User: The target is an Hpt domain-containing protein from Coprobacillaceae.

Target sequence: MNLKEAYQQFGGDYQGVMTRLQNEEMITRLAKKFIDDESYQSLKENLEKNNIDEAFRFVHTLKGICSNFGFNDLYESSCLLTEELRNRQTEHVEEYFKKITNDYEKVIQALKQLD

Starting nanobody: QVQLQESGGGLVQAGGSLRLSCAASGRLDDDGTMGWFRQAPGKEREFVAAILLPNGSKNYADSVKGRFTISRDNAKNTVYLQMNSLKPEDTAVYYCAAIVLGEGLRLEDYWGQGTQVTVSS

Predicted starting complex, target first:
Amino acid sequence: MNLKEAYQQFGGDYQGVMTRLQNEEMITRLAKKFIDDESYQSLKENLEKNNIDEAFRFVHTLKGICSNFGFNDLYESSCLLTEELRNRQTEHVEEYFKKITNDYEKVIQALKQLD
Amino acid sequence: QVQLQESGGGLVQAGGSLRLSCAASGRLDDDGTMGWFRQAPGKEREFVAAILLPNGSKNYADSVKGRFTISRDNAKNTVYLQMNSLKPEDTAVYYCAAIVLGEGLRLEDYWGQGTQVTVSS
């Protein structure tokens, strides 16, 4: 699977990331580091512990990474939870985290299949 | 912090050549790119060329392919732009840029002050 196909699969902005970085090899090298990034797992653990301040910190970090690499679907789902936790609300946390999990798994699967 | 310093700009006749240099000081991680952008009066800044720091892979804007060559001196942490067959439309301020990966997968952009290249007809 090539880089453009991977971005289509996980709902990413291939054109945006190409405009910024101008080099597919660089994008591939840097985006693959996300496979080992701990923000998603840390978010999950802190939500399970009801530690809202730390959960906010990790989802905000995850959102920033998604913005940098054009992971648009995951960025949008991360935004939803970021704003919920920014206001210390928990009514939609389960729903929004489920969206993040789905989008995150799409990104990870596609990045692992890059040539 | 990374600081970038360009040199080598100037005035040249159409068809001539110039070589730009960009020296990087400070910490520059191996995950990133260095390169050149340019901005002509009244136009948006545009990509010219870049070199991928870990392996030297190169990329060029279509408008300069075959005329410009980017290269790196690994010993001096310096990137060069050899500009051949210059045209009046190459007239611009040329900026050195580095885009590197910082902590937490944060991309960091660094820019030089710019060097003027003027190509007379």

How does the nanobody sit on the target?

Reply: It covers a mostly helical patch. In CDR3, Ile99, Leu101, Leu105 and Leu107 lie over target residues including Leu21, Met26, Leu30, Phe34 and Ile65. Two binder aspartates form salt bridges: Asp31 with target Arg29 and Lys33, and Asp109 with target Arg20. CDR2 hydrogen-bonds to target Gln22 and Glu25. Numbering is sequential along each chain, without an antibody scheme.

All structures and effects on binding here are computed, and none has been tested experimentally. Each candidate is compared with the template, the best design so far.

User: Binder Asn59 hydrogen-bonds to the target's Gln22 backbone, Gly104 grazes Ile65, and Asp109 pairs with Arg20. Leu105 rests against target Lys33, Phe34, Asp37 and Ile65. Is predicted binding worse or better with Asn59→Thr + Gly104→Lys + Leu105→Ile + Asp109→Glu?

Reply: Worse, by prediction, so the starting design remains the template. No reliable bound arrangement emerges, and the loss cannot be assigned to any one replacement.

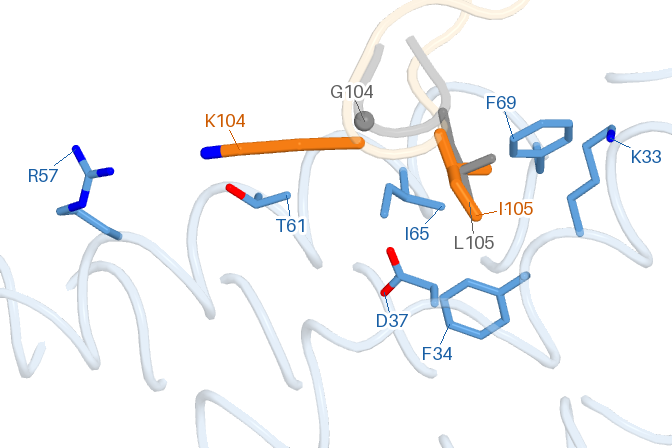
Leu105→Ile and Gly104→Lys appear near target Lys33, Phe34 and Ile65, with old side chains gray, new ones orange and target residues blue. Only one of the repeated predictions is pictured each time, with dashes for its possible hydrogen bonds; the text counts only contacts that most of the models share.

User: Ile99 in CDR3 touches target Leu21 and Met26. Would you keep the Ile99→Val candidate or drop it?

Reply: Either way; predicted binding hardly shifts, and the template stays. Valine, one carbon smaller, holds Leu21 but loses Met26. Binder Pro54 picks up Met26, Leu107 trades target Leu21 for Phe69, and the Leu105 backbone loses its hydrogen bond to target Asn68. These changes may roughly cancel.

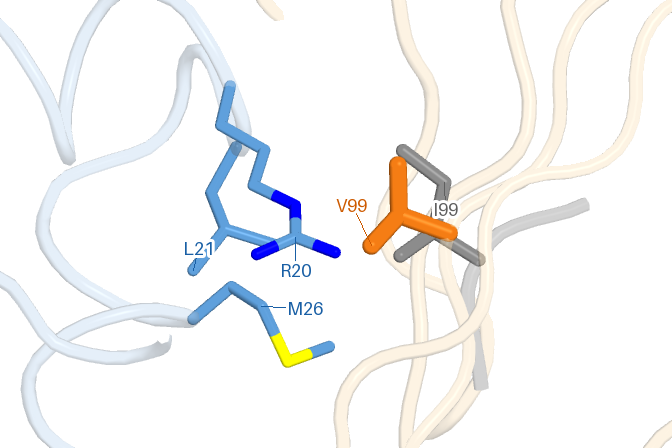
Ile99→Val is shown with target Arg20, Leu21 and Met26.

User: Asp31 in CDR1 pairs with target Arg29 and Lys33 and also touches Leu30. Would the Asp31→Tyr candidate be expected to bind less well than the template?

Reply: Yes, weaker binding is predicted. The candidate cannot be placed with confidence, so its contacts are unknown. Removing a negative charge beside two positive side chains is a plausible cause.

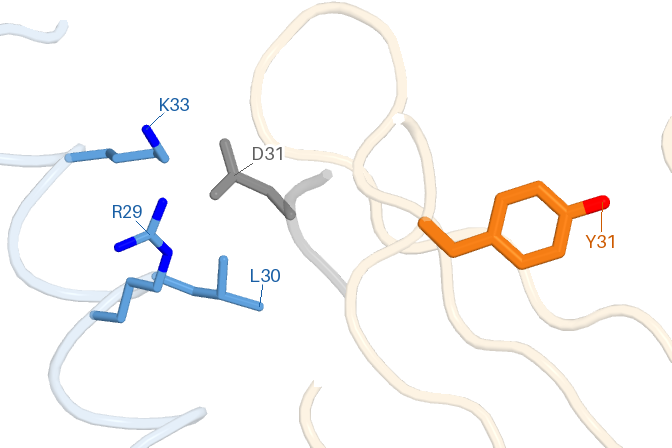
Asp31→Tyr is overlaid on the template's pose beside target Arg29, Leu30 and Lys33.

User: Statement: Asp31→Trp, replacing that same salt-bridging aspartate, would impair recognition of the target. True?

Reply: True, recognition is predicted to suffer. Tryptophan lies against target Arg29, Leu30 and Lys33 but forms no salt bridges. Both aromatic replacements suggest that added surface does not make up for the charge pairing, and Asp31 stays.

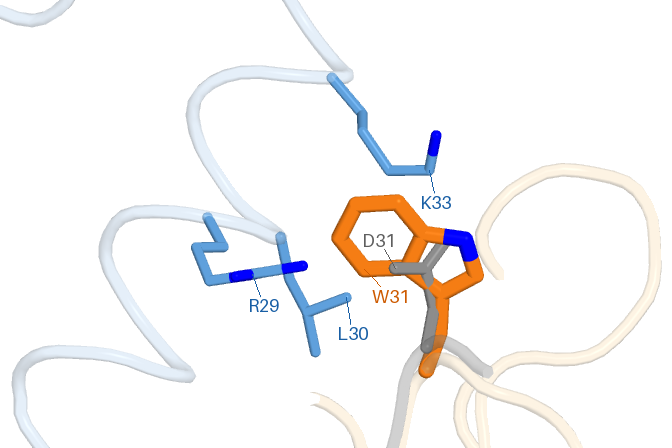
Asp31→Trp is shown with target Arg29, Leu30 and Lys33.

User: Leu101 in CDR3 contacts target Leu30 and Lys33. Is computed binding worse or better with Leu101→Arg?

Reply: The prediction is worse, with no dependable pose. Arginine would bring positive charge next to a lysine and a nonpolar leucine, which probably suits neither.

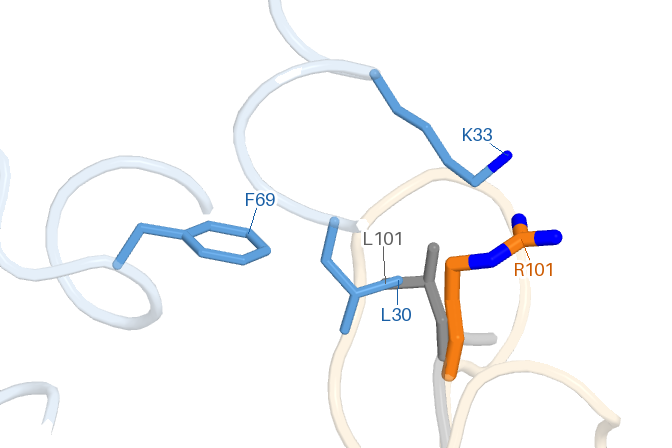
Leu101→Arg is drawn with target Leu30, Lys33 and Phe69.

User: Leu105 in CDR3 sits among target Lys33, Phe34, Asp37 and Ile65, its backbone bonded to Asn68. Would you keep Leu105→Tyr or drop it?

Reply: Drop it; computed binding suffers. The complex is too uncertain to read contacts from, but a large ring with a polar tip may fit poorly where leucine sits.

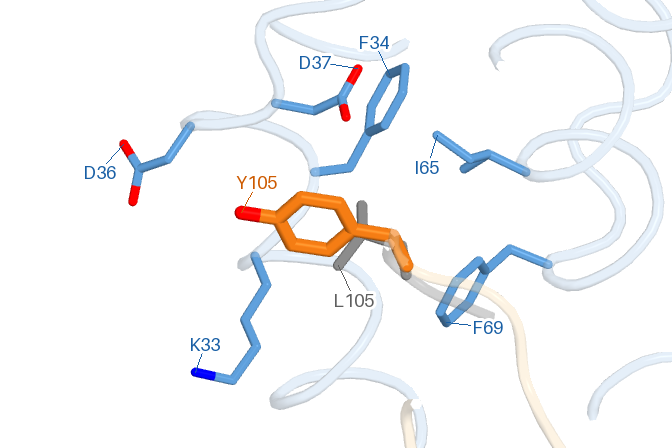
Leu105→Tyr appears with target Lys33, Phe34, Asp37 and Ile65.

User: Thr33 in CDR1 touches target Met26. Would weaker binding be expected from Thr33→Arg?

Reply: No, better binding is predicted, and this becomes the template. Arginine keeps the Met26 contact and hydrogen-bonds to the backbone of target Arg20. Its long stem probably preserves packing while its tip reaches a partner too distant for threonine.

Binder Leu52 and Asn59 also gain contacts with target Asn23, and Ile99 with Arg20. Meanwhile Leu101 loses target Leu30, and Leu105 loses its backbone bond to Asn68.

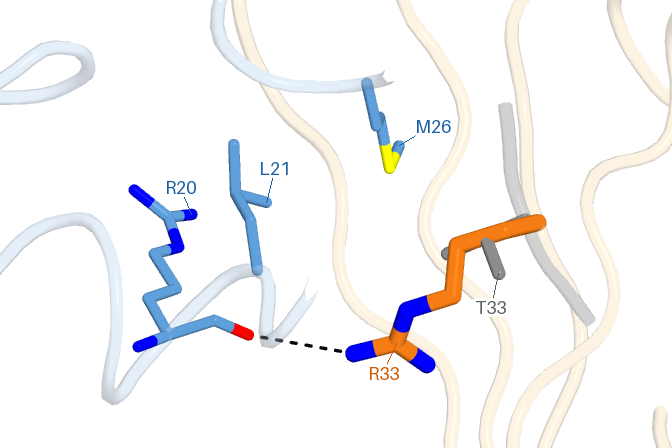
Thr33→Arg is shown with target Arg20, Leu21 and Met26.

User: Binder Leu105 still meets target Lys33, Phe34, Asp37 and Ile65. Statement: Leu105→Ile alone would impair recognition. True?

Reply: True, and the predicted loss is large, so leucine stays. Isoleucine keeps those neighbors and adds target Phe69, while binder Leu107 loses a backbone hydrogen bond to target Arg20. Branching closer to the backbone may disturb the loop, though the contacts hardly explain so large a drop.

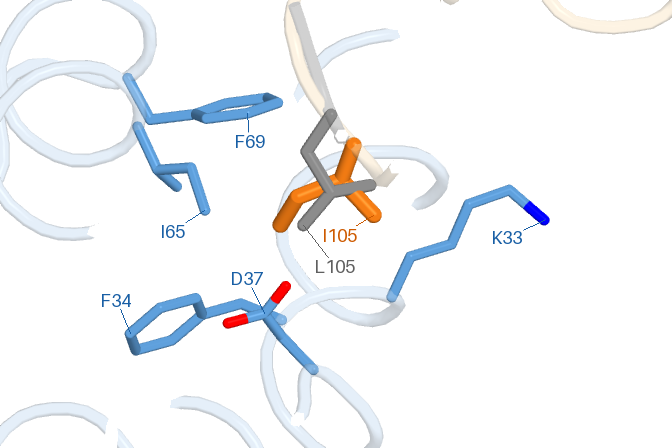
Leu105→Ile is drawn among target Lys33, Phe34, Asp37, Ile65 and Phe69.

User: In CDR2, Asn55 and Ser57 hydrogen-bond to target Glu25, and Asn59 to Gln22 and Asn23. Arg106 in CDR3 just brushes target Asn68. Is predicted binding worse or better with Asn55→Leu + Ser57→Thr + Asn59→Glu + Arg106→Tyr?

Reply: Far worse in the prediction, which yields no trustworthy pose. Leucine's side chain cannot hydrogen-bond, and glutamate adds negative charge to a loop facing Glu25. Either could contribute, but neither is tested alone.

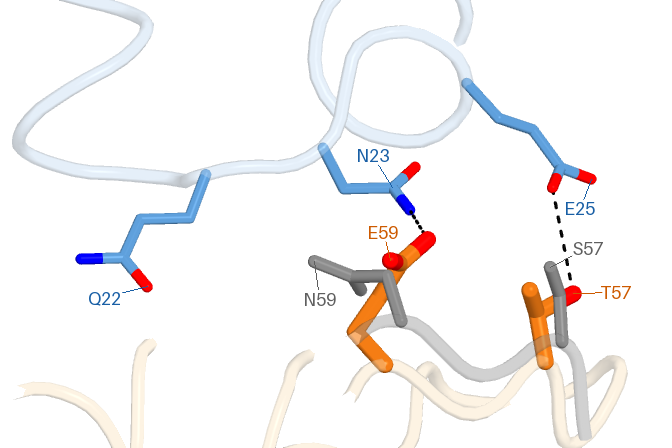
Asn59→Glu and Ser57→Thr appear with target Gln22, Asn23 and Glu25.

User: Pro54 in CDR2 leans on target Arg29. Would you keep Pro54→Ile or drop it?

Reply: Keep it; predicted binding improves, and Ile54 joins Arg33 in the template. Its partner is still Arg29, so no new contact explains the gain. Isoleucine may cover the arginine's hydrocarbon stem better, or removing proline may let the loop relax.

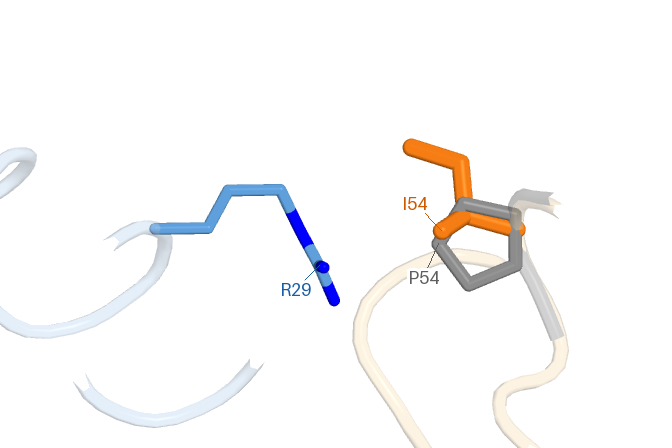
Pro54→Ile is shown beside target Arg29.

User: Binder Asp31 pairs with target Arg29 and Lys33, and Ser57 bonds to Glu25. Ile99 touches target Arg20, Leu21 and Met26, while Leu105 occupies the patch around Phe34 and Ile65. Would weaker binding be expected from Asp31→Asn + Ser57→Thr + Ile99→Val + Leu105→Gln?

Reply: Yes, much weaker binding is predicted, and the placement is uncertain. Neutralizing position 31 and making position 105 polar are reasonable suspects, given the earlier single replacements there, but their shares cannot be separated.

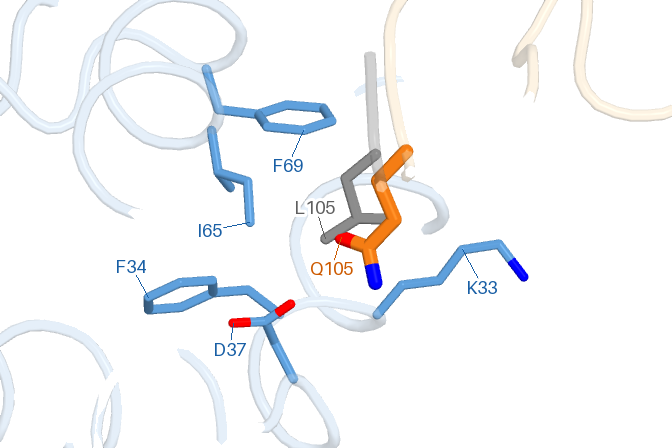
Leu105→Gln is drawn with target Lys33, Phe34, Asp37 and Ile65.

User: Binder Asp29 in CDR1 and Lys58 in CDR2 have no lasting target contact. Ser57 bonds to target Glu25, and Ile99 meets Arg20, Leu21 and Met26. Statement: Asp29→Asn + Ser57→Asn + Lys58→Thr + Ile99→Val would impair recognition. True?

Reply: Not true; recognition is predicted to improve, and all four enter the template. Asn57 keeps the Glu25 bond, Val99 holds Leu21 and Met26 but not Arg20, and Asn29 and Thr58 find no steady partner. The contacts leave the gain unexplained. Valine alone is about neutral in the starting design, so the credit stays with the group.

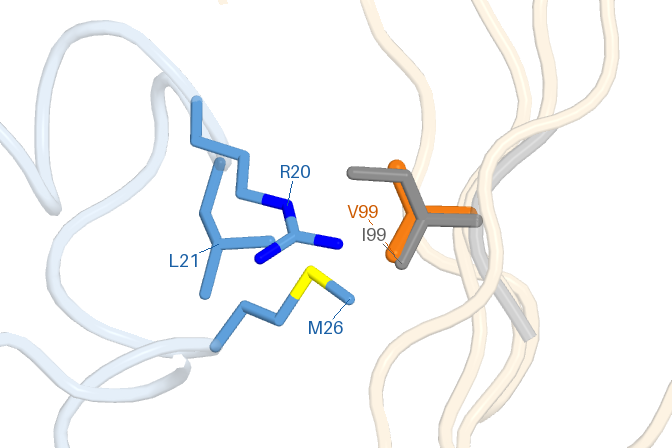
Ile99→Val appears beside target Arg20, Leu21 and Met26.

User: Binder Leu52 touches target Asn23, Glu25 and Met26, Asn57 bonds to Glu25, and Leu105 covers the Phe34 patch. Leu107 lies against target Arg20, Leu21, Asn68 and Phe69, with backbone bonds to Arg20 and Asn68. Is computed binding worse or better with Leu52→Phe + Asn57→Gly + Leu105→Phe + Leu107→Ile?

Reply: It is predicted to be far worse, with no convincing complex. Glycine removes a hydrogen-bonding side chain, and the other replacements reshape three packing surfaces at once. Any of these might spoil the fit.

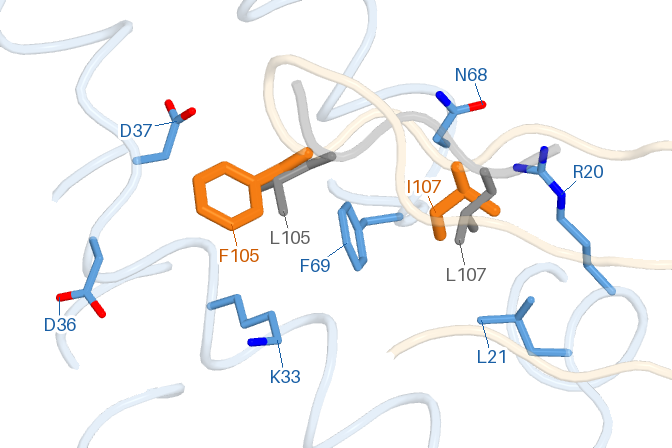
Leu107→Ile and Leu105→Phe are shown with target Arg20, Leu21, Lys33, Asn68 and Phe69.

User: Binder Ile54 rests on target Arg29, Asn55 bonds to Glu25, Leu101 touches Lys33, and Asp109 pairs with Arg20. Would you keep or drop Ile54→Ser + Asn55→Asp + Leu101→Tyr + Asp109→Glu?

Reply: Drop it; computed binding falls sharply, and the new contacts cannot be established. Aspartate may repel Glu25 and serine may give up packing against Arg29, although the other two replacements could matter as well.

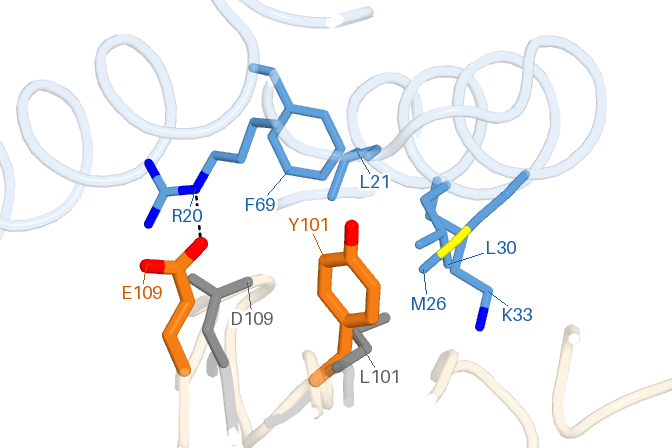
Leu101→Tyr and Asp109→Glu appear with target Arg20, Met26, Leu30 and Lys33.

User: Glu103 in CDR3 makes no consistent target contact. Would the Glu103→Pro candidate be expected to bind less well than the template?

Reply: No, comparable binding is predicted, and the template keeps glutamate. Proline has no regular partner either, which suggests that this side chain contributes little to the interface.

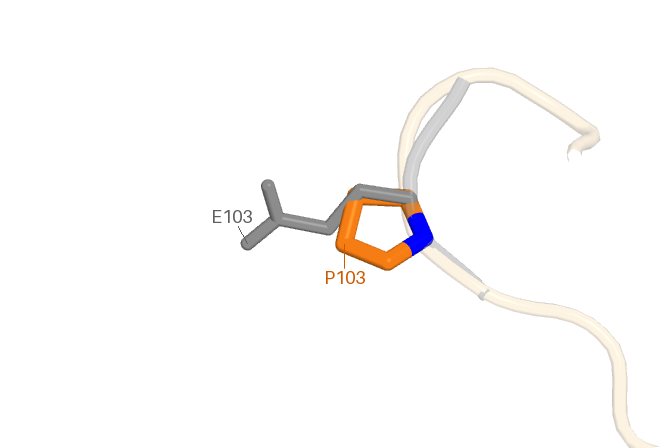
Glu103→Pro is shown with no target residue near enough to draw.

User: In CDR3, Leu101 touches target Lys33, while Gly104 and Glu108 skim target Ile65 and Arg20, respectively. Leu107 contacts target Leu21 and Phe69 as well as its backbone partners, Arg20 and Asn68. Statement: Leu101→Ile + Gly104→Lys + Leu107→Tyr + Glu108→Asn would impair recognition. True?

Reply: True, severe impairment is predicted. Ile101 shifts to target Met26 and Leu30, Lys104 reaches target Thr61, and Asn108 has no steady contact. Tyr107 keeps leucine's neighbors, but its hydrogen bonds to Arg20 and Asn68 no longer come from its backbone. Binder Leu105 trades target Asp37 for Phe69 and regains a backbone bond to Asn68. Despite the new contacts, the loop may be seated less favorably, with no single replacement identifiable as the cause.

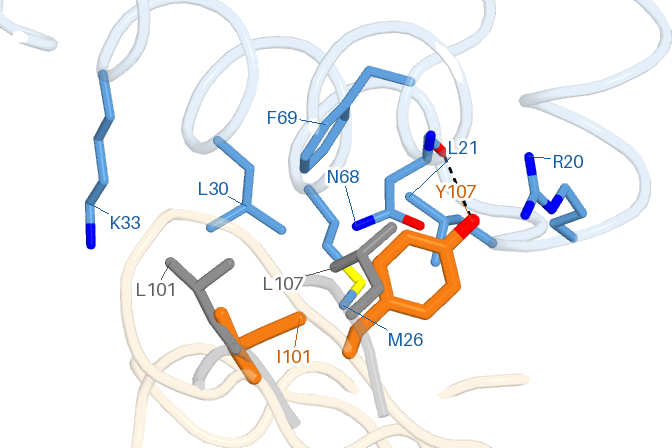
Leu107→Tyr and Leu101→Ile are drawn with target Arg20, Met26, Leu30, Lys33 and Asn68.

User: Which design is best overall?

Reply: It carries Asp29→Asn + Thr33→Arg + Pro54→Ile + Ser57→Asn + Lys58→Thr + Ile99→Val. It is predicted to bind far better than the starting design, with a confidently modeled interface.

Final sequence: QVQLQESGGGLVQAGGSLRLSCAASGRLNDDGRMGWFRQAPGKEREFVAAILLINGNTNYADSVKGRFTISRDNAKNTVYLQMNSLKPEDTAVYYCAAVVLGEGLRLEDYWGQGTQVTVSS

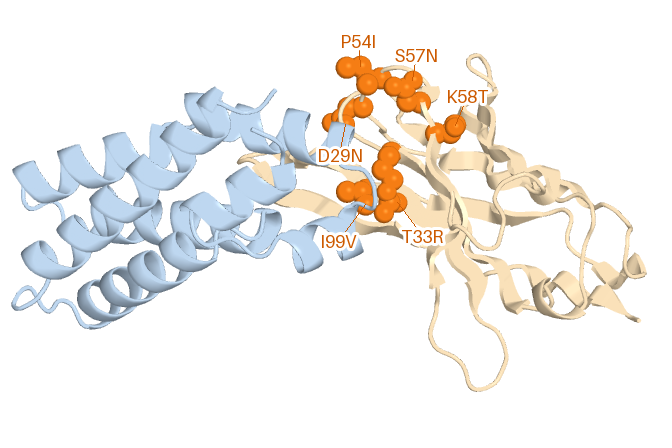
The whole final complex shows the target in pale blue and the binder in pale orange, with side chains that differ from the start as orange spheres.

User: What does this target want from a binder?

Reply: The predictions favor aliphatic packing supported by well-placed polar groups. In CDR3, that means Leu105 against target Phe34 and Ile65, Leu101 against Lys33, and valine or isoleucine at 99 against Leu21. In CDR1, they favor Asp31 for its salt bridges to target Arg29 and Lys33, and Arg33 for its reach to the Arg20 backbone. In CDR2, they favor isoleucine over proline at 54.

The best design also has neutral hydrogen-bonding residues at 55, 57 and 59 facing target Glu25, Gln22 and Asn23, leucines at 52 and 107, and Asp109 paired with target Arg20. These preferences are less certain, because those positions change only in groups.

The predictions argue against aromatics in place of Asp31, positive charge at 101, and reshaping Leu105, even to isoleucine.